A binder for this site has to cover oily and aromatic side chains while also accommodating the charged and polar groups among them. Burying hydrocarbon generally pays, but taking water away from a polar group costs energy unless a new partner replaces it. The target is the opioid growth factor receptor-related protein from Cyanophyceae, and the starting design is a 94-residue minibinder. All structures and changes in binding here come from computation, not measurement.

Target sequence: MNHQKQLTAMLIPFYLGEQQDSEGRTIQEMWAWDFEELECVHNYIQWLFPLPEQSAFNHNAPIVNEEVIQAFQDNPHLRQNLLRSFTVMLKFYGLQRHESNDGKILVSQSEDYPNRKREWVHPSFYYFKTNK

Starting binder: PRAYEILEMMYAENLAVSRRRVGLPPASADEVRRRLEERLADDEQQVAAIAAILLFRALLMLFGDPVDDDDAVAALIRRARLDDRGRWRFDYRL

Predicted complex (target, then binder):
């Protein structure tokens, strides 16, 4: 109980780039990771994209509450940093983000998409294909 | 490949949020996998598209605009549009 409240209290300072997460990592380090690191490091996604429910995959993940949502609504630096996290993970999946003339998010395949797609169709991924 | 495992994890967590919000019990691991496979439609090229949708759902929840459908991925796919150049257009302004 106190552990979960402590984790959630760390979320805003972490997302502002001012403090580490529960594993001693900063958001700046996560943004700088290469694709091998993004693939091999465990349990970072729940800090970059926290959810309002306890994670079954990371017991040390923060939970989003109303105070966190209010902070993101009130602080453009938090929103900018969330967008940066979004861009990092889009790139990991071979995608890129644009803004339309009317201010909406557009997402498309990047030039690197064929290279990234190759990672998904590696022979070890065949269990998905062979279900047919 | 860990990119698919990350997608599967994100999908499972997002589904749990959606089901909790509409009063449904958590889906079993087999049900999670079955639903994800339906969304992928035997097309591994949709791995990236579904990942983008799940990441975008997480943004929406932090901005106070949750998707409360019991299958948020399907709901967001219905909202998302492809333009003439095959780009996903999310109906959200930051």
């Amino acid at each position: 109980m106190n552990h979960q409240k402590q984790l959630t209290a760390m979320l805003i300072p972490f997302y502002l780039g001012e403090q580490q997460d529960s594993e001693g990592r900063t958001i700046q380090e996560m943004w700088a990771w290469d694709f091998e690191e993004l693939e091999c490091v465990h349990n970072y996604i729940q800090w970059l994209f926290p959810l309002p429910e306890q994670s079954a995959f990371n017991h040390n993940a923060p939970i989003v509450n109303e105070e966190v949502i209010q902070a993101f609504q009130d602080n453009p630096h938090l929103r900018q940093n969330l967008l940066r996290s979004f861009t990092v993970m889009l790139k990991f999946y071979g995608l890129q983000r644009h803004e339309s003339n009317d201010g909406k998010i557009l997402v498309s395949q990047s030039e690197d998409y064929p290279n990234r797609k190759r990672e998904w169709v590696h022979p070890s991924f065949y269990y998905f294909k062979t279900n047919k | 490949p860990r990119a698919y495992e990350i997608l599967e994890m994100m999908y499972a967590e997002n589904l749990a949020v959606s089901r909790r919000r509409v009063g449904l019990p958590p889906a079993s691991a087999d049900e999670v996998r079955r639903r994800l496979e339906e969304r992928l439609a035997d097309d591994e090229q949709q791995v990236a598209a579904i990942a983008a949708i799940l990441l975008f759902r997480a943004l929406l929840m932090l901005f106070g605009d949750p998707v409360d459908d019991d299958d948020a991925v399907a709901a967001l796919i219905r909202r998302a549009r492809l333009d003439d150049r095959g780009r996903w257009r999310f109906d959200y302004r930051l």

The binder meets the target through helix 1, helix 3 and a C-terminal strand and loop. Each variant is built on the current lead, the best design so far, and compared with it.

## Variant 1: P1G, E37K, F63Y

Binder Pro1 and Glu37 have no lasting target contacts. Phe63, on helix 3, rests against target Arg79 and Leu82, and its backbone hydrogen-bonds to target Gln73. The predicted result is a gain in binding, and all three substitutions enter the current lead.

Tyr63 keeps the packing and hydrogen-bonds to the backbone of target Arg79. Gly1 grazes the target, while Lys37 finds no steady partner. The new hydroxyl may help, but its effect cannot be separated from the other changes.

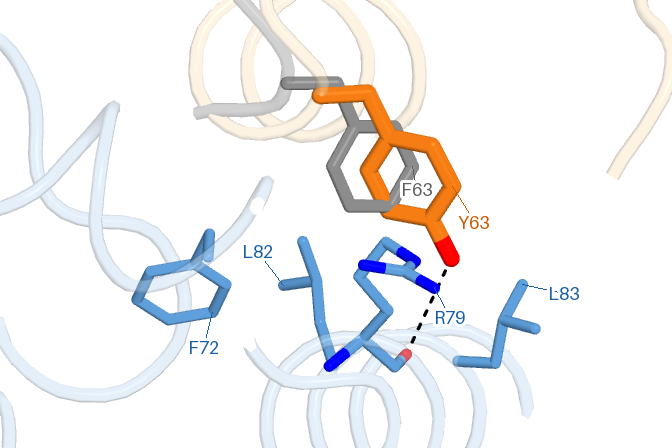
F63Y, with the old side chain in gray, the new one in orange, and target Phe72, Arg79, Leu82 and Leu83 in blue. Only one of the repeated predictions is pictured each time, with dashes for its possible hydrogen bonds; the discussion ignores those that don't recur across predictions.

## Variant 2: E13R, L55A

Glu13, on binder helix 1, hydrogen-bonds to target Gln46 and Ser55. Leu55, on helix 3, sits against target Phe49, Phe86 and Met89. The pair is predicted to make a far looser binder and is dropped.

Arg13 trades its predecessor's hydrogen bonds for the backbone of target Phe49, and Ala55 falls short of target Met89. A disturbed polar site and an underfilled hydrophobic patch may both contribute.

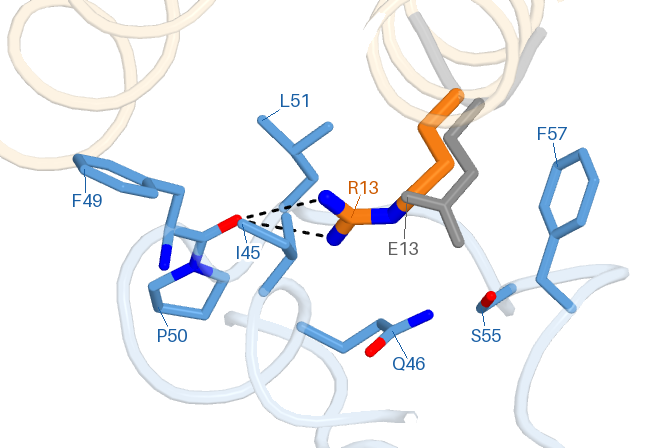
E13R beside target Gln46, Phe49, Leu51 and Ser55.

## Variant 3: M9F, A58R

Binder Met9 touches target Phe57, and binder Ala58 touches target Phe49. Enlarging both leaves an equally good binder in the prediction, so the lead stands.

Phe9 adds target Ile45, while Arg58 reaches target Leu51 and hydrogen-bonds to the backbone of target Phe49. Hydrogen bonds from binder Arg2 and Tyr63 disappear, perhaps offsetting the additions.

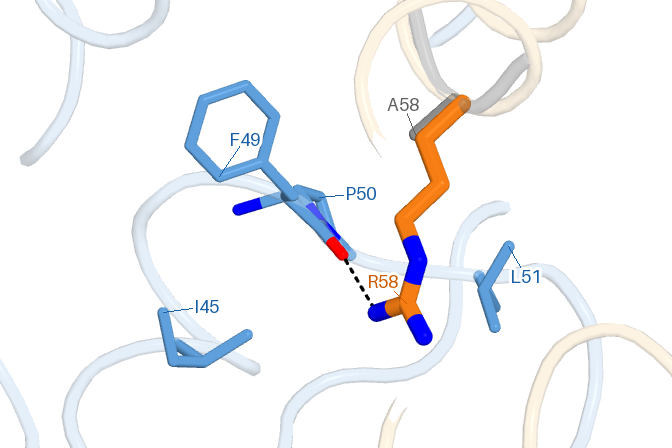
A58R near target Ile45, Phe49, Pro50 and Leu51.

## Variant 4: R21D, Q45E

Binder Arg21 has no steady partner on the target, and Gln45, on helix 3, only brushes target Tyr113. The modelled effect on binding is neutral, and neither substitution is kept.

Asp21 stays unengaged, but Glu45 hydrogen-bonds to target Tyr113 and forms a salt bridge with target Lys117. These bonds may only repay the cost of pulling the charges away from water.

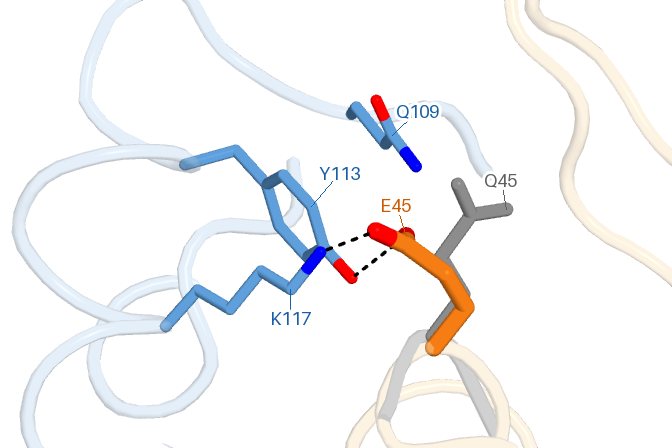
Q45E with target Gln109, Tyr113 and Lys117.

## Variant 5: R2Y, L62K

Binder Arg2 lies against target Glu39. Leu62, on helix 3, nestles among target Pro50, Val64, Phe72 and Leu82. In the prediction, this pair seems to hurt binding badly, and it is discarded.

The variant cannot be placed reliably on the target, so its contacts are unknown. Putting a charged lysine into a hydrophobic cluster is a plausible cause, though Tyr2 may share the blame.

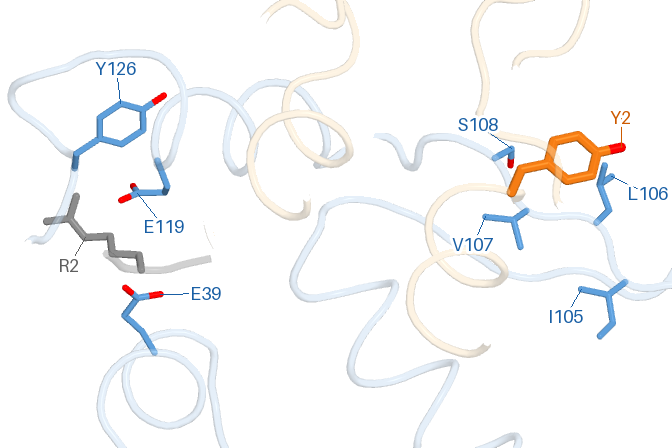
R2Y, with the variant overlaid on the current lead's pose, and target residues including Glu39, Glu119 and Tyr126.

## Variant 6: E5Q, E13R, L94V

Binder Glu5 has no stable contact, while Glu13 bonds to target Gln46 and Ser55. The binder's terminal Leu94 touches target Leu83, Glu99 and Ile105. The computed verdict is a loss, so the lead is unchanged.

Arg13 turns to the backbone of target Leu51, Glu53 and Pro62. Val94 retains only target Ile105, and Gln5 skims target Phe125. A poorly fitting arginine or thinner packing at the tail could each explain the result.

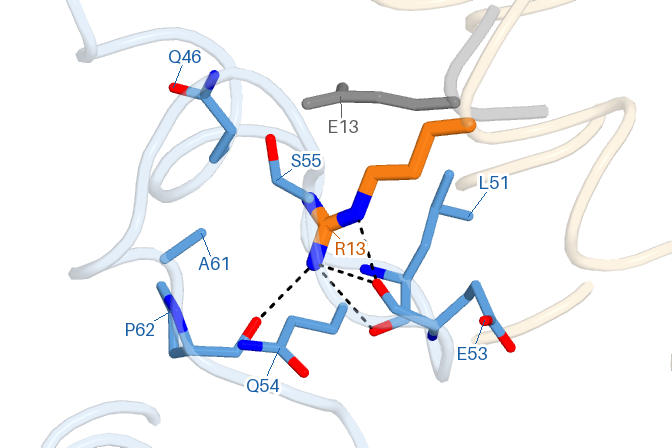
E13R among target Gln46, Leu51, Glu53, Ser55 and Pro62.

## Variant 7: M9Q, R89M

Binder Met9 leans on target Phe57. Arg89, on the binder's strand, touches target Leu106 and forms a salt bridge with target Asp102. The variant is expected to bind neither tighter nor looser and is set aside.

Both new side chains preserve the packing, and Gln9 adds a hydrogen bond to target Gln46. The lost salt bridge appears either dispensable or compensated.

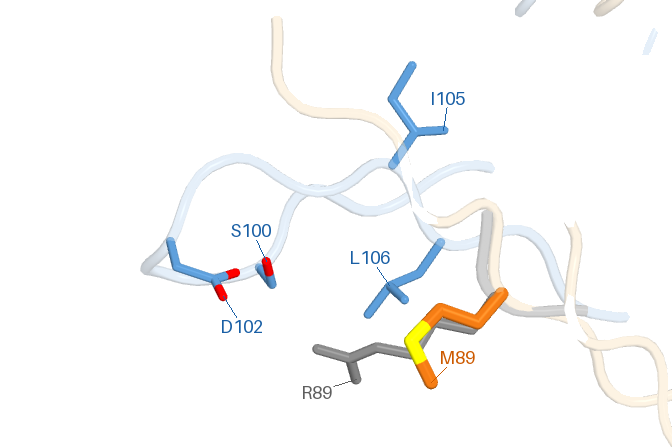
R89M beside target Asp102 and Leu106.

## Variant 8: E5H, L59M, Y63E

Binder Glu5 is unengaged. On helix 3, Leu59 meets target Leu82 and Phe86, and Tyr63 meets target Arg79 and Leu82. The substitutions leave a binder of about equal predicted strength and are not adopted.

Glu63 forms a salt bridge with target Arg79, Met59 adds target Phe49 and Leu83, and His5 makes only glancing contact. Binder Phe56 loses its packing. An aromatic ring at position 63 seems optional, at least in this combination.

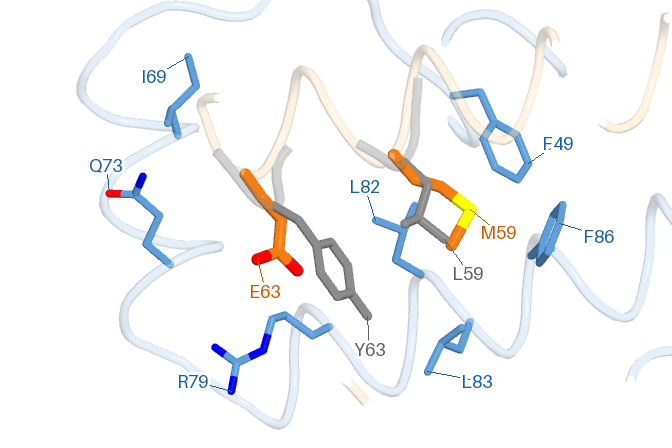
L59M and Y63E with target Phe49, Arg79, Leu82, Leu83 and Phe86.

## Variant 9: G1P, Y92F

Binder Gly1 grazes target Glu39 and Tyr126, and Tyr92 pairs backbone to backbone with target Ile105. The pair has essentially no computed effect on binding, and the lead stays.

Pro1 settles on target Glu119. Phe92 keeps the backbone bond, which needs no hydroxyl, and contacts target Ile105 and Val107. Losing the salt bridge between binder Glu44 and target Lys117 may cancel any benefit.

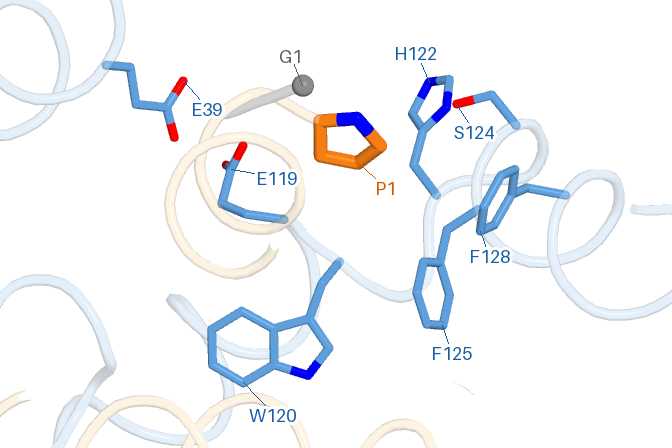
G1P near target Glu39, Glu119 and Trp120.

## Variant 10: A3H, M61A

Ala3, early in binder helix 1, tucks against target Phe92, Tyr93 and Trp120. Met61, on helix 3, covers target Leu51, Pro52 and Val64. As modelled, these substitutions seem to hurt binding, and both are dropped.

His3 gains hydrogen bonds to target Arg116 and Glu119 but loses target Tyr93. Ala61 gives up the methionine's packing and merely brushes target Ile69. The new polar bonds probably fail to repay the lost hydrophobic contact.

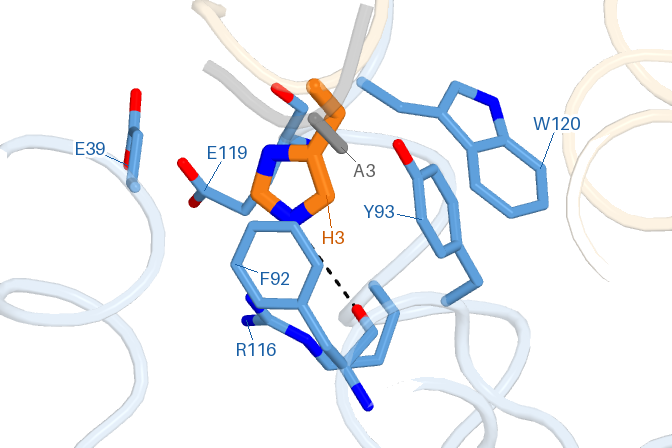
A3H among target Phe92, Tyr93, Arg116, Glu119 and Trp120.

## Variant 11: R20N, F56I

Binder Arg20 forms a salt bridge with target Glu53, and Phe56 lies against target Phe86 and Ile105. The prediction is no real change in binding, so neither is carried forward.

Asn20 still holds target Glu53 through a hydrogen bond, and Ile56 still touches target Phe86. Each smaller residue may do enough of the old job.

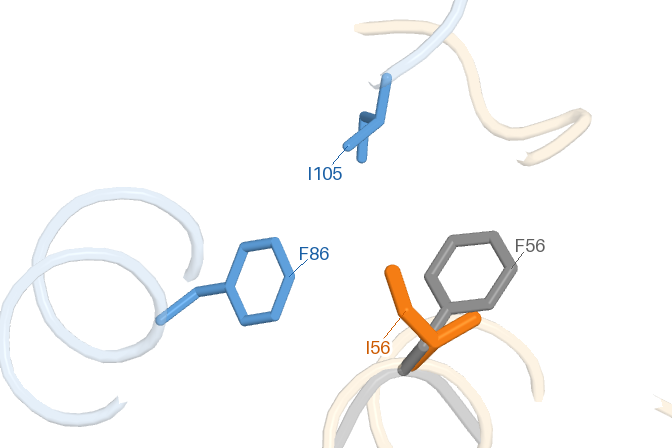
F56I beside target Phe86 and Ile105.

## Variant 12: Y4F, E13R

Binder Tyr4 only just reaches target Trp120, while Glu13 bonds to target Gln46 and Ser55. The pair is expected to make a looser binder than the current lead and is rejected.

Phe4 picks up target Tyr126 and Phe128, and Arg13 again bonds to the backbone of target Leu51, Glu53 and Pro62. E13R has now accompanied predicted losses with three different sets of partners. It is never tested alone, but the pattern suggests that a long, positive side chain suits this spot poorly.

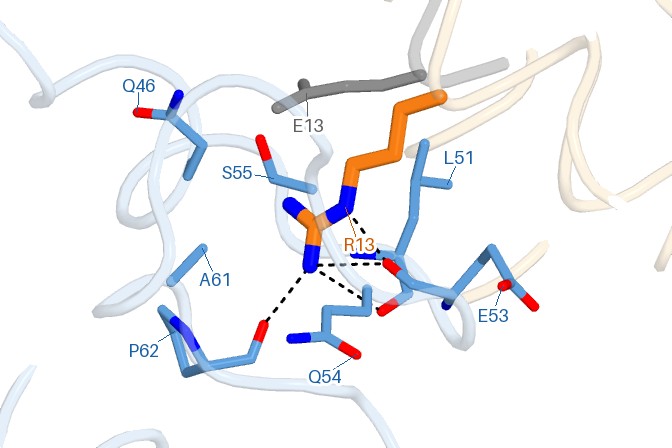
E13R with target Gln46, Leu51, Glu53, Ser55 and Pro62.

## Variant 13: L55F, Y63E

On binder helix 3, Leu55 contacts target Phe49, Phe86 and Met89, and Tyr63 contacts target Arg79 and Leu82. These substitutions leave a far stronger predicted binder, which becomes the current lead.

The binder shifts on the target. Phe55 lies against target Phe86 and Ile105, while Glu63 hardly touches the surface. Binder Leu54 now covers target Phe86, Met89 and Leu90, and binder Tyr4 gains target Trp120, His122 and Pro123.

The larger ring may favor a better seating of the whole helix. Y63E was part of the neutral variant 8, which hints at Phe55 as the cause, but neither substitution is isolated and they may act together.

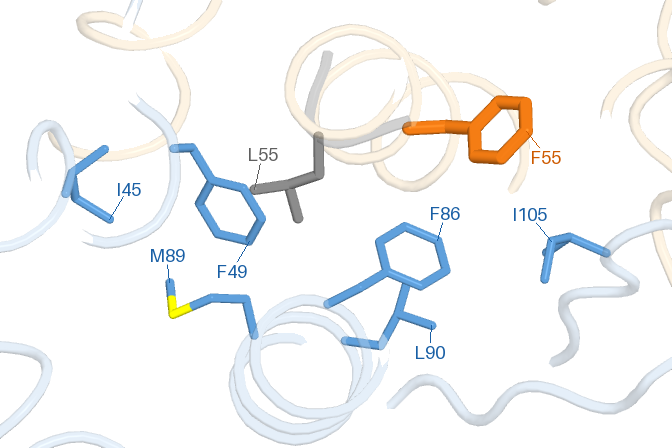
L55F among target Phe49, Phe86, Met89 and Ile105.

## Variant 14: R2E, E13N

In the new pose, binder Arg2 touches target Glu39 and hydrogen-bonds to target His42. Glu13 still bonds to target Gln46 and Ser55. The substitutions seem not to matter for predicted binding and are left out.

Glu2 makes only faint contact, and Asn13 keeps just target Leu51. Glutamate's hydrogen bonds therefore look dispensable in this pose, suggesting that any trouble with Arg13 comes from its own size or charge.

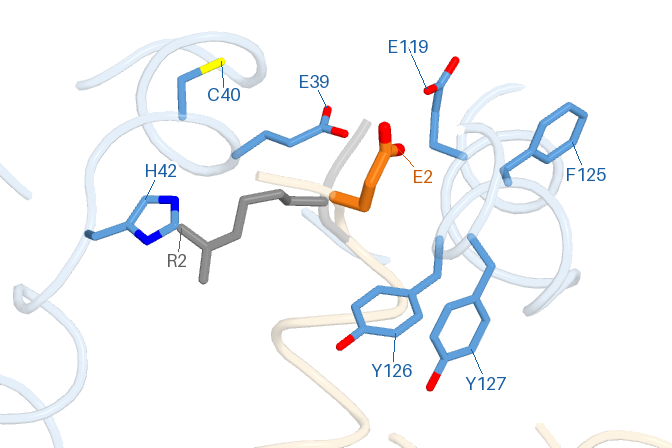
R2E near target Glu39, His42 and Tyr126.

## Variant 15: L7M, V47M, R93E

Binder Leu7 touches target Tyr93, and Val47 meets target Leu95, Ser108, Gln109 and Tyr113. Binder Arg93 hydrogen-bonds to the backbone of target Asp102. The computed call is no change, and the lead holds.

Met7 adds target Trp120, Met47 loses target Tyr113, and Glu93 moves to target Gly103. With other contacts both gained and lost, this looks like an even trade.

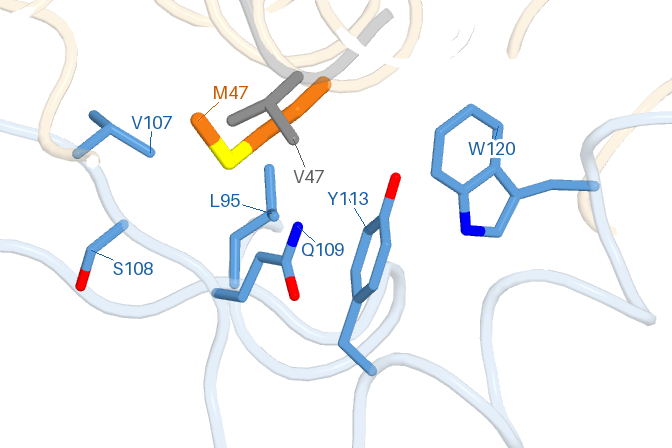
V47M with target Leu95, Ser108, Gln109 and Tyr113.

## Variant 16: I6F, F90W, L94Y

Binder Ile6 sits against target Ile45 and Phe92. In the binder's tail, Phe90 touches target Val107, and Leu94 touches target Phe86 and Ile105. The larger side chains are predicted to make binding neither tighter nor looser, and none is retained.

Phe6 extends to target Glu39, His42 and Tyr44. Trp90 keeps its backbone bond to target Ile105 and now rests on that residue, while Tyr94 moves to target Leu83. The contacts do not clearly explain why the added bulk earns nothing.

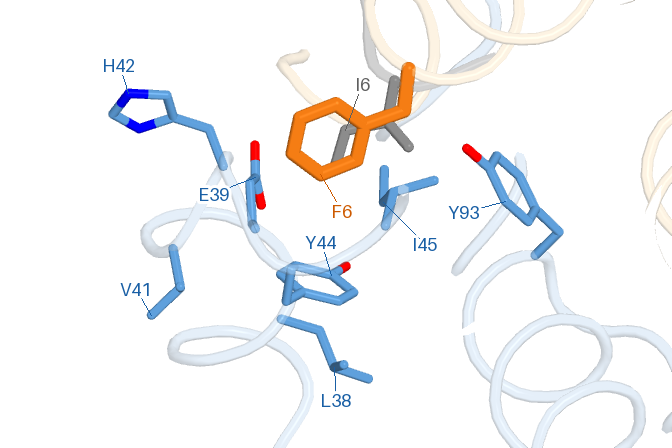
I6F beside target Glu39, His42, Tyr44 and Ile45.

## Variant 17: E13D, A58F, F90L

Binder Glu13 bonds to target Gln46 and Ser55, binder Ala58 touches target Leu82, and binder Phe90 touches target Val107. The modelled effect is neutral, so the lead remains.

Asp13 keeps a hydrogen bond to target Ser55, and Leu90 preserves the backbone pairing. Phe58 spreads onto target Leu83, Phe86 and Ile105, but binder Phe55 loses that isoleucine, so the two rings may compete for one surface.

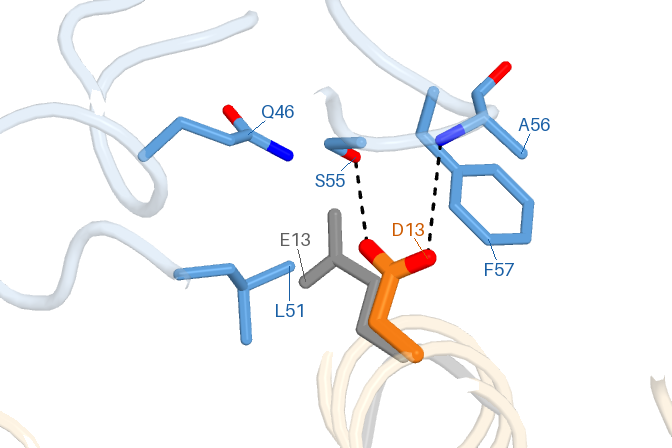
E13D among target Gln46, Leu51, Ser55, Ala56 and Phe57.

## The resulting design

The best design overall is variant 13, with a confidently modelled interface and far better predicted binding than the start. It differs from the starting binder by P1G, E37K, L55F and F63E.

Final binder: GRAYEILEMMYAENLAVSRRRVGLPPASADEVRRRLKERLADDEQQVAAIAAILFFRALLMLEGDPVDDDDAVAALIRRARLDDRGRWRFDYRL

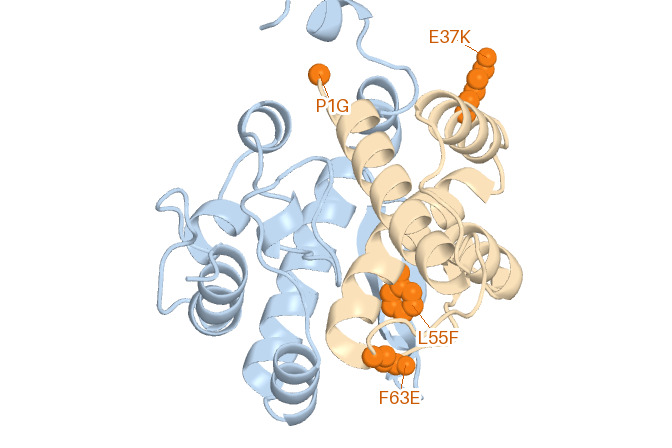
The final complex, with the target in pale blue, the binder in pale orange, and side chains that differ from the start as orange spheres.

## What this target wants

The predictions favor a well-filled hydrophobic face on binder helix 3. Ile50, Leu54, Phe55, Met61 and Leu62 together cover a surface that includes target Phe72, Leu82, Phe86, Tyr93 and Ile105. The largest predicted gain pairs an aromatic ring at binder position 55 with glutamate at the interface's edge, position 63.

On helix 1, they favor a small residue at position 3 with hydrophobic neighbors at 4, 6 and 7. Position 13 accepts a modest polar side chain, whether glutamate, aspartate or asparagine. Binder positions 88 and 90 pair with the target through their backbones, and the side chains at 89 and 90 tolerate change.

The choices to avoid, each seen only alongside other substitutions, are arginine at binder position 13, lysine at 62, alanine at 55 or 61, and possibly histidine at 3. Extra salt bridges and hydrogen bonds bring little predicted benefit, so the modelling favors seating the hydrophobic face first.